# A nanobody against a Thalassospira stress-response A/B barrel protein

The target is a stress-response A/B barrel domain-containing protein from Thalassospira, and the sequence used here may be a single domain of it. The site comprises the end of a helix, the loop and strand that follow it, and neighbouring loops.

Target sequence: MIRHIVLVQVPYHADLAERDNVFALLKEIALKTPGMVAFSGGRNLEKDGLHQGFTHAFTIDFIDIAAKNDYLSSLDQNNTGNRLVKLAEGGLGGILVMNMEVDPAGPAESAEPTGAERPRKLQASWG

Starting nanobody (VHH): QVQLQESGGGLVQAGGSLRLSCAASGNIEALRKLGWYRQAPGKEREFVAAIVIDGGTAYADSVKGRFTISRDNAKNTVYLQMNSLKPEDTAVYYCASLLYFYWGQGTQVTVSS

Predicted complex (target, then binder):
């Protein structure tokens, strides 16, 4: 499973309605993307610490890299990625993206599948 | 494997309502995200609605406010309540498992003017 992590620096003077609309659209597009497993997001609650100016974050779990790429393609077609860049402090400089492999929640991989093949296999890595 | 069995299609007058059902069974991971697509004659299959096991939902713009997706997790059944139907909603409606791309056989919905 791929965890797509996005941190955003939203400037203090940003239009709050546009901020909320952009994050709502990011979630909506994720929900429409086949292979999207989960979406979480919110405001950074870190105070006077290691926030490096990032005010908001969201995460999206995908079954694989292909599903993540489908999501990003949908953002481009919808122009929502450009709206996020315009919202962010300094544009692309206010956005940090990380993609990592994670283990799926729950027990589903312990049994051999009927028919001997699985469409996809998640690998978790620390290195 | 996943089995998806649609029901509830039919003929209805414009402005009417239908409720589609999809009984889903098989791999529990594949049942975490279910949804509906539709295909009108001569057109590509298009997204209608999706629901994840935690209750998150999404809709195509053309059906927002008219269609409601819901699920009964105990029965692994997904529903599409279709209200204020229009002739443009005429299509074969497919239930789908959206994480691993399993499809049902489809159910015909015909909306007459």
């Amino acid at each position: 499973m791929i965890r797509h992590i996005v941190l955003v620096q939203v400037p203090y003077h940003a239009d709050l309605a546009e901020r909320d609309n952009v994050f709502a659209l990011l979630k909506e597009i994720a929900l429409k993307t086949p292979g999207m497993v989960a979406f979480s997001g919110g405001r950074n609650l870190e105070k006077d610490g290691l926030h490096q100016g990032f005010t908001h974050a969201f995460t999206i779990d995908f079954i694989d890299i292909a599903a993540k790429n489908d999501y990003l393609s949908s953002l481009d077609q919808n122009n929502t990625g450009n709206r996020l860049v315009k919202l962010a402090e300094g544009g692309l400089g206010g956005i940090l993206v990380m993609n990592m492999e994670v283990d799926p929640a729950g027990p589903a991989e312990s049994a051999e599948p009927t028919g001997a093949e699985r469409p996809r296999k998640l690998q978790a890595s620390w290195g | 494997q996943v089995q998806l069995q649609e029901s509830g299609g039919g003929l209805v007058q414009a402005g009417g309502s239908l409720r589609l059902s999809c009984a889903a069974s098989g791999n529990i991971e594949a049942l975490r995200k279910l949804g509906w697509y539709r295909q009108a004659p001569g057109k590509e299959r298009e997204f209608v609605a999706a629901i994840v096991i935690d209750g998150g939902t999404a809709y195509a713009d053309s059906v927002k406010g008219r269609f409601t997706i819901s699920r009964d997790n105990a029965k692994n059944t997904v529903y599409l309540q279709m209200n204020s139907l229009k002739p443009e909603d005429t299509a074969v409606y497919y239930c789908a498992s959206l994480l691993y791309f399993y499809w049902g056989q489809g159910t015909q919905v015909t909306v007459s003017s």

All structures here are predicted, and every change in binding is a computational model's assessment of those structures, not a measurement.

In the starting design, CDR1 residue Lys33 hydrogen-bonds to the backbone of target Leu31, Thr33 and Met36. In CDR2, Ala58 rests on target Leu31, and the Tyr59 backbone hydrogen-bonds to target Lys32. In CDR3, Leu98 shares a main-chain hydrogen bond with target Gly35, Leu99 lies against target Gly35, Val37 and Ile63, and Phe101 meets target Pro34. From the framework, Phe47 contacts target Lys32 and Lys64 forms a salt bridge with target Glu28. Like charges also come close: binder Asp61 to target Glu28, and binder Lys64 to target Lys32.

Each variant is made from, and compared with, the best design so far, called the template.

## CDR1 and CDR2 around the end of the helix

K33M, in CDR1, is predicted to weaken binding. The lysine donates hydrogen bonds to the backbone of target Leu31, Thr33 and Met36, where the helix turns into a loop. Methionine has a similar reach but cannot donate such bonds, and the variant has no reliably modelled binding mode. Helix ends expose carbonyl oxygens, which probably favor an ammonium group here.

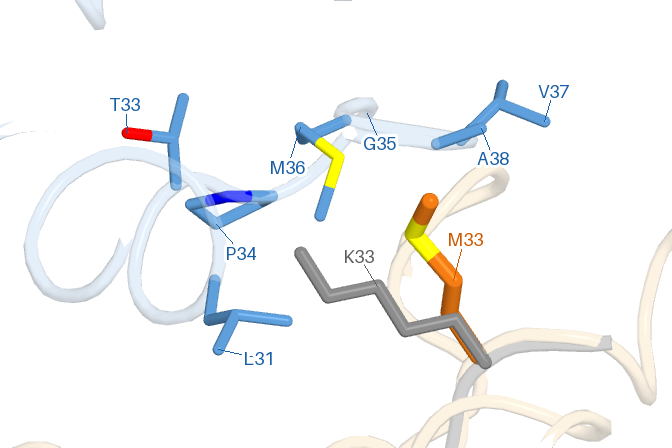
K33M overlaid on the template's pose near target Leu31, Thr33 and Met36, with the old side chain in gray, the new one in orange and target residues in blue. The close-ups each come from a single predicted structure, whose polar contacts are dashed; the description keeps to bonds found in a majority of the models.

With T57W, in CDR2, predicted binding is reduced. The threonine only grazes target Leu31, and the tryptophan variant cannot be placed on the target with confidence. There is little direct contact to lose, so the difficulty may lie in accommodating a bulky indole.

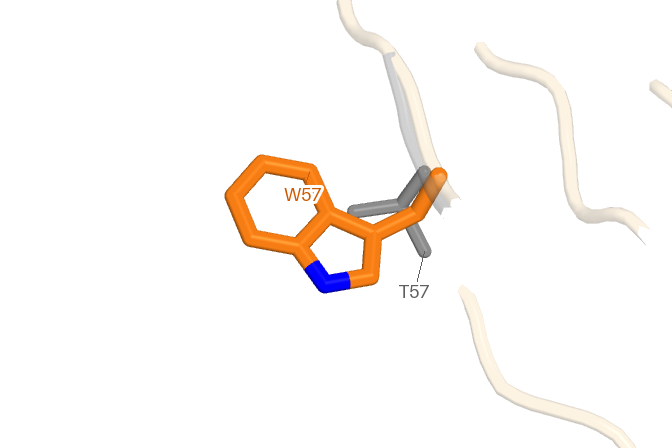
T57W overlaid on the template's pose, with no target residue near enough to draw.

The CDR1 substitution E29V is predicted to be neutral. Glutamate brushes target Pro104 and Ala105, while valine keeps a faint contact with Ala105 alone. The main-chain bond between binder Leu98 and target Gly35 also disappears. The charge at this peripheral position seems to matter little, and the template keeps Glu29.

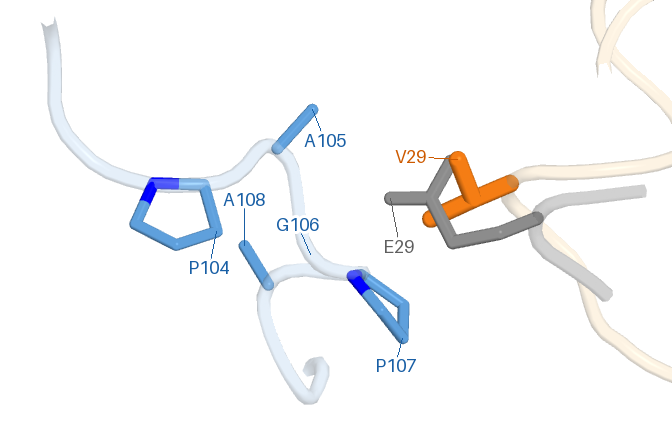
E29V beside the target segment from Pro104 to Ala108.

The T57A variant is predicted to bind more tightly and becomes the template. Alanine, like threonine, makes only glancing contact with target Leu31, and binder Leu98 loses its bond to target Gly35, so the contacts do not explain the gain. Taken with T57W, the result suggests that this CDR2 position prefers a small side chain.

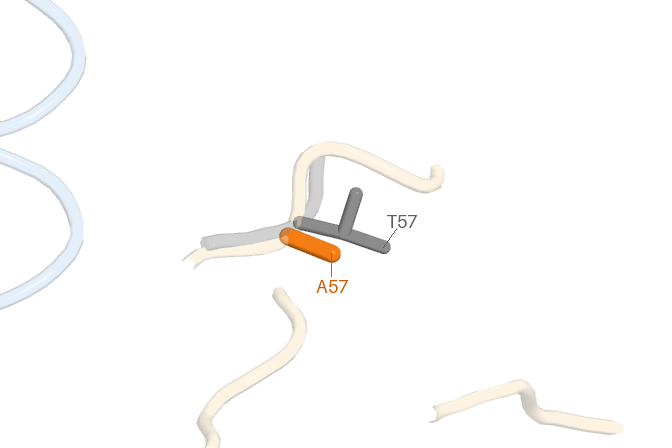
T57A, with no target residue within drawing distance.

## The CDRs along the helix, loop and strand

L99V, in CDR3, is predicted to be strongly deleterious. Leucine covers a largely nonpolar patch formed by target Gly35, Val37 and Ile63, whereas the valine variant yields no dependable complex. Valine is also hydrophobic, but it is shorter and branches next to the backbone, so it may fail to reach the patch.

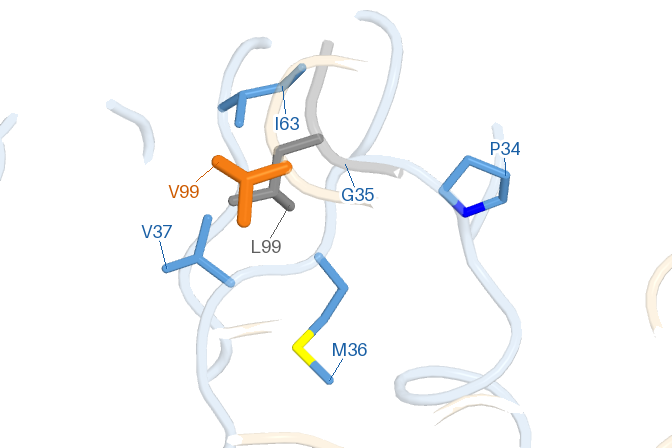
L99V with target Gly35, Val37 and Ile63.

Combining R32Y, G56F and L99F, one substitution in each CDR, greatly reduces predicted binding. In the template, Arg32 lightly touches target Val37 and Ala105, Gly56 skims target Leu31, and Leu99 occupies the nonpolar patch. With the three aromatic rings added, the binder's placement becomes uncertain. Crowding is plausible, but this variant cannot assign the loss to any one substitution.

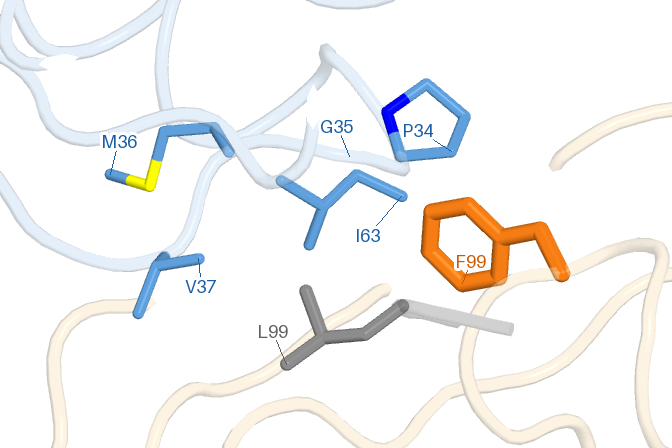
L99F overlaid on the template's pose near target Gly35, Val37 and Ile63.

The L99G variant is predicted to bind far more weakly. Glycine removes the side chain that lies on target Gly35, Val37 and Ile63, and no convincing bound arrangement emerges. Added flexibility in CDR3 may contribute, though the simplest reading shared with valine is that the patch needs a longer nonpolar side chain.

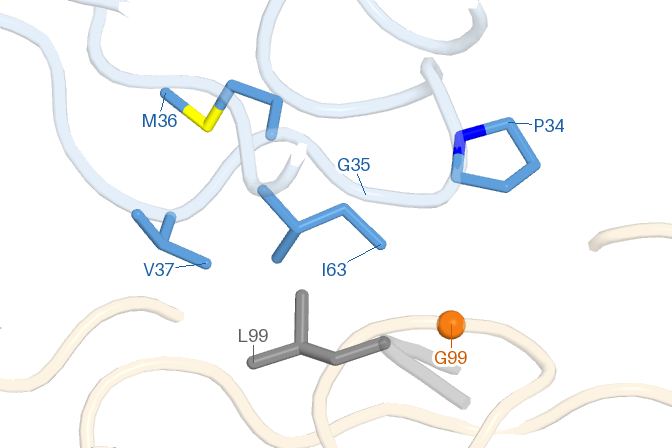
L99G beside target Pro34 through Val37 and Ile63.

A58V, in CDR2, is predicted to weaken binding. Both alanine and valine sit against target Leu31 and Lys32, but the variant loses the hydrogen bond from the binder's Tyr59 backbone to target Lys32. Binder Lys64 is also no longer close to that lysine, a relief of repulsion that apparently does not compensate. The branched side chain may hold the neighbouring backbone away from its partner.

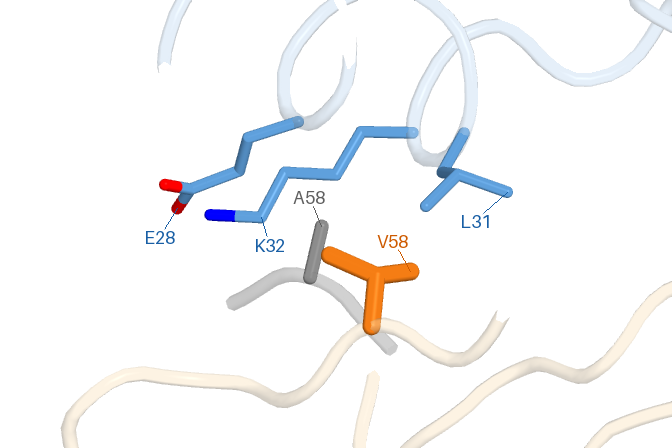
A58V facing target Glu28, Leu31 and Lys32.

Predicted binding is sharply reduced by Y100W in CDR3. The tyrosine has only marginal contact with target Ile63, yet the tryptophan variant has no trustworthy docked position. That contact does not account for so large an effect, although the wider ring might disturb the shape of CDR3.

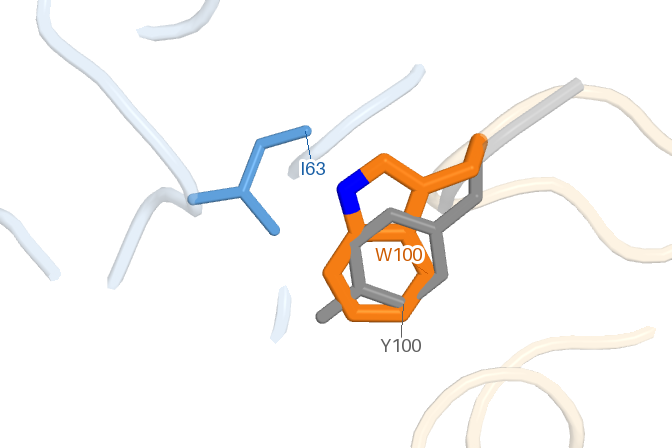
Y100W next to target Ile63.

R32F, in CDR1, is predicted to be highly deleterious. Arginine just reaches target Val37 and Ala105, and with phenylalanine the model cannot settle on a complex. These light contacts leave the loss unexplained. Both variants with an aromatic residue here fare badly, which is consistent with a need for a flexible or positively charged side chain.

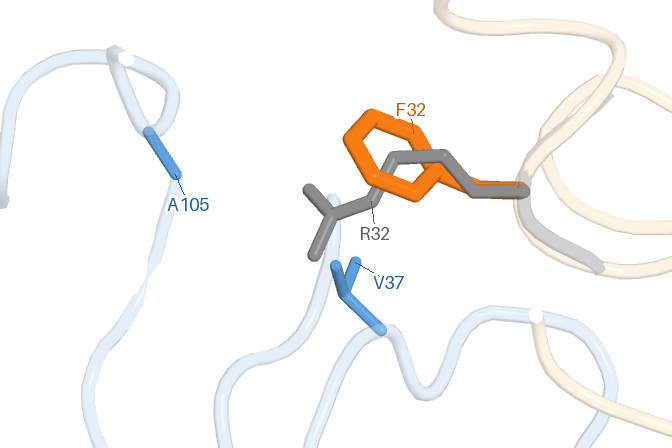
R32F overlaid on the template's pose near target Val37 and Ala105.

With K33L, the nanobody is predicted to bind much more weakly. Leucine cannot replace the lysine's hydrogen bonds to the backbone of target Leu31, Thr33 and Met36, and the binding mode is left unresolved. As with methionine, a hydrophobic side chain appears to be a poor partner for these carbonyl oxygens.

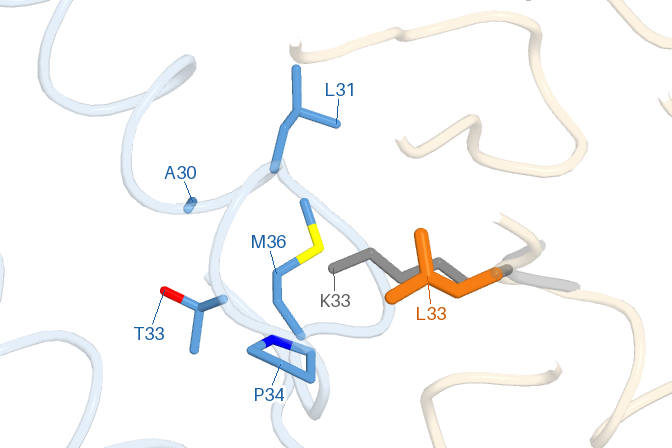
K33L overlaid on the template's pose near target Leu31, Thr33 and Met36.

V52F, in CDR2, is predicted to weaken binding greatly. Valine sits directly against target Leu31, while the phenylalanine variant has no reliable placement. Since both residues are nonpolar, size and shape are the likely problem: a ring may not fit where the compact valine does.

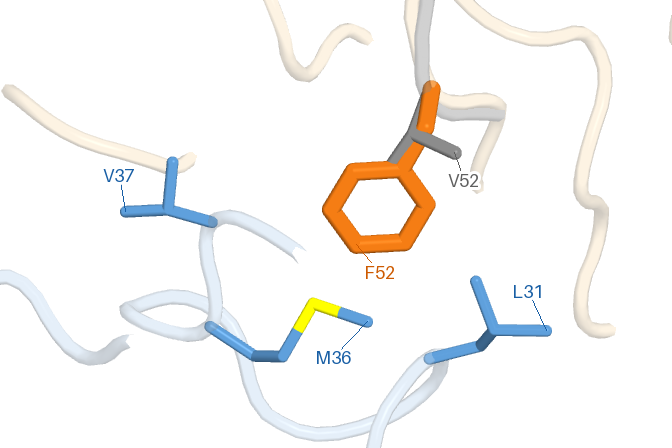
V52F overlaid on the template's pose near target Leu31, Met36 and Val37.

G56D, also in CDR2, is predicted to be beneficial and joins T57A in the template. Where glycine scarcely meets target Leu31, aspartate lies against both Leu31 and Lys27 and forms a salt bridge with that lysine. A short acidic side chain seems well matched to this part of the helix, adding contact surface and a complementary charge with little bulk.

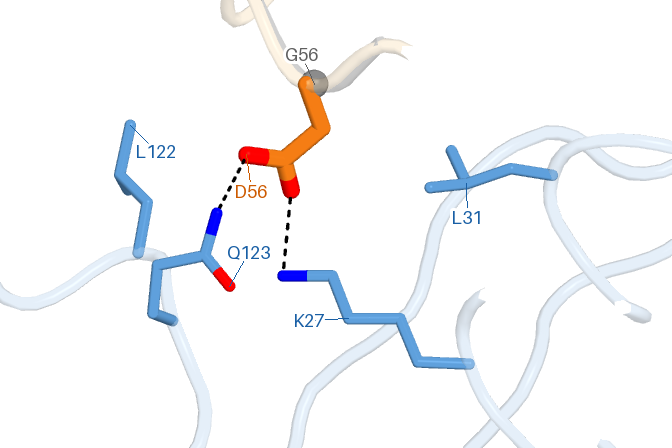
G56D near target Lys27 and Leu31, with the earlier binder overlaid on the variant's pose.

## CDR3 and the target loop

L99Y reduces predicted binding. Tyrosine retains the leucine's contacts with target Val37 and Ile63 but gives up the one with Gly35. The penalty is milder than those of valine and glycine on the earlier template. A large side chain can evidently still reach the patch, but leucine's shape probably fits beside the loop better than a flat, polar-tipped ring.

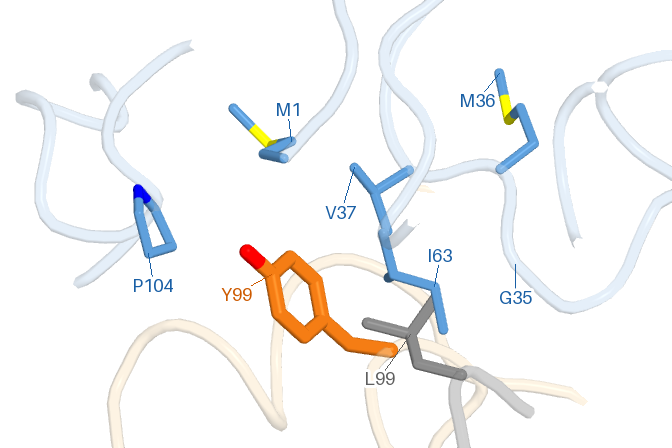
L99Y among target Gly35, Val37 and Ile63.

L98A is predicted to strengthen binding greatly and is carried forward. In the template that includes G56D, Leu98 again has its main-chain bond to target Gly35. Alanine makes only light contacts with target Pro34 through Val37 and with Ile63, and the nanobody shifts on the site.

Binder Arg32 now rests on target Val37, binder Val52 on target Met36, and binder Tyr100 on target Pro34. In exchange, binder Lys33 loses its bond to target Met36, and binder Leu99 leaves target Gly35 and Val37. The gain probably comes from the smaller side chain letting all three CDRs reseat, more than from alanine's own contacts.

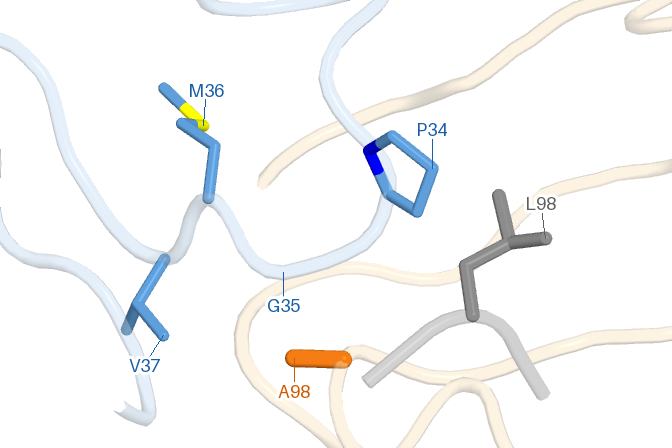
L98A beside target Pro34, Gly35, Met36 and Val37.

## The rim of the site and its charged residues

Predicted binding is unchanged by I28S in CDR1. Isoleucine has no persistent contact with the target, and serine merely brushes target Pro107. The position seems too peripheral for the change in polarity to matter, and the template keeps Ile28.

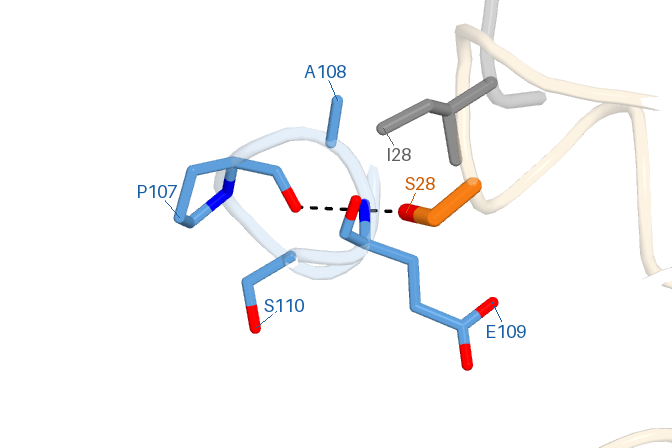
I28S near the target segment from Pro107 to Ser110.

V52T in CDR2, together with Y100R and F101R in CDR3, improves predicted binding, and all three enter the template. Val52 contacts target Leu31 and Met36, whereas threonine, similar in size but more polar, keeps only Met36. Tyr100 lies against target Pro34, Gly35 and Ile63 and hydrogen-bonds to target Asp64, whereas arginine keeps only Pro34. Phe101 has no stable target contact by this stage, and neither does its replacement.

The nanobody shifts again, so that its Arg32 gains a salt bridge with target Asp61 and its Lys33 recovers the bond to the backbone of target Met36. These polar interactions may outweigh the lost contacts, but no single substitution can be credited.

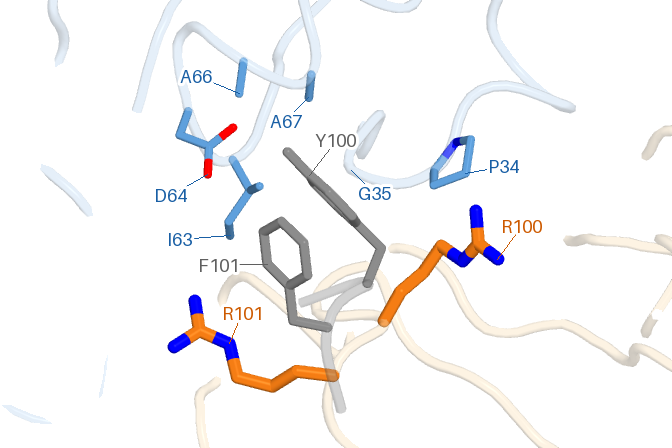
Y100R and F101R with target Pro34, Gly35, Ile63 and Asp64.

I28Q is predicted to be neutral and is not retained. Neither isoleucine nor glutamine holds a steady contact with the target. This agrees with the serine variant in suggesting that binder position 28 tolerates polar residues without profiting from them.

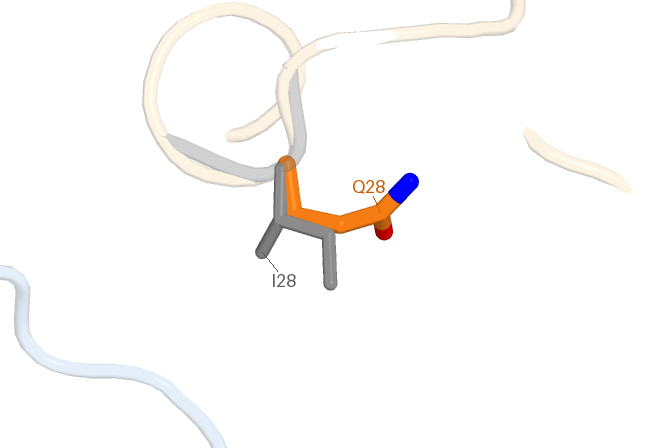
I28Q with the earlier binder overlaid on the variant's pose and no target residue close enough to show.

The A58E variant is predicted to bind more weakly. Glutamate keeps the alanine's contacts with target Leu31 and Lys32 but also presses against target Glu28, bringing two negative charges together. Binder Lys64 loses its salt bridge to that glutamate, and the binder's Tyr59 backbone loses its bond to target Lys32. Valine costs the same backbone bond, so extra bulk is a likely shared cause, compounded here by repulsion.

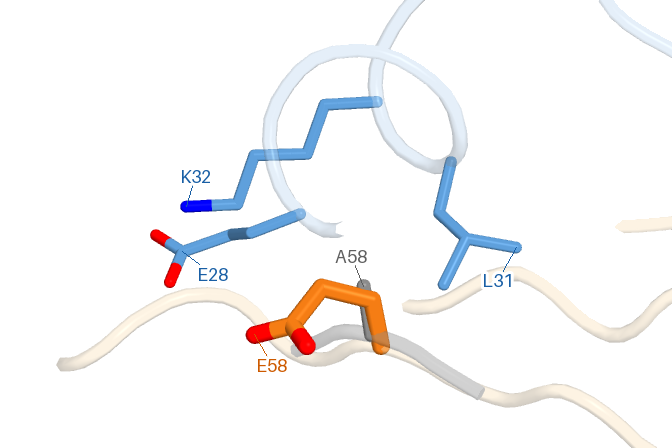
A58E facing target Glu28, Leu31 and Lys32.

## The interface as a whole

The best design carries V52T, G56D, T57A, L98A, Y100R and F101R. It is predicted to bind far more tightly than the starting nanobody, and its interface is modelled with confidence.

Final sequence: QVQLQESGGGLVQAGGSLRLSCAASGNIEALRKLGWYRQAPGKEREFVAAITIDGDAAYADSVKGRFTISRDNAKNTVYLQMNSLKPEDTAVYYCASALRRYWGQGTQVTVSS

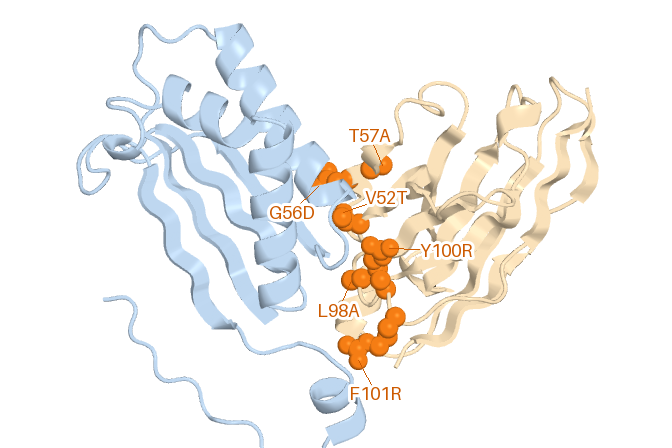
The whole final complex, with the target in pale blue, the binder in pale orange and the side chains that differ from the start as orange spheres.

The predictions favor a binder that satisfies the exposed backbone where the target helix ends. Binder Lys33 does this at target Leu31, Thr33 and Met36, and both hydrophobic replacements are disfavored. In CDR3, the preferred arrangement has a small Ala98, which in the final complex lies against target Gly35 and shares a main-chain bond with it. Beside it, Leu99 rests on target Ile63 and is preferred to shorter residues or tyrosine.

Along the helix, the predictions favor compact CDR2 side chains: valine or threonine at 52, and alanine at 57 and 58, with Ala58 apparently leaving room for the Tyr59 backbone to meet target Lys32. Complementary charges surround this core, pairing binder Asp56 with target Lys27, binder Lys64 with target Glu28, and binder Arg32 with target Asp61. Binder Thr52, Arg100 and Arg101 are supported only as a set, while positions 28 and 29 tolerate the substitutions tried.

The modelled outcomes argue against aromatic residues at binder positions 32, 52 and 57, tryptophan at 100, and added bulk at 58, including an acidic side chain that would face target Glu28.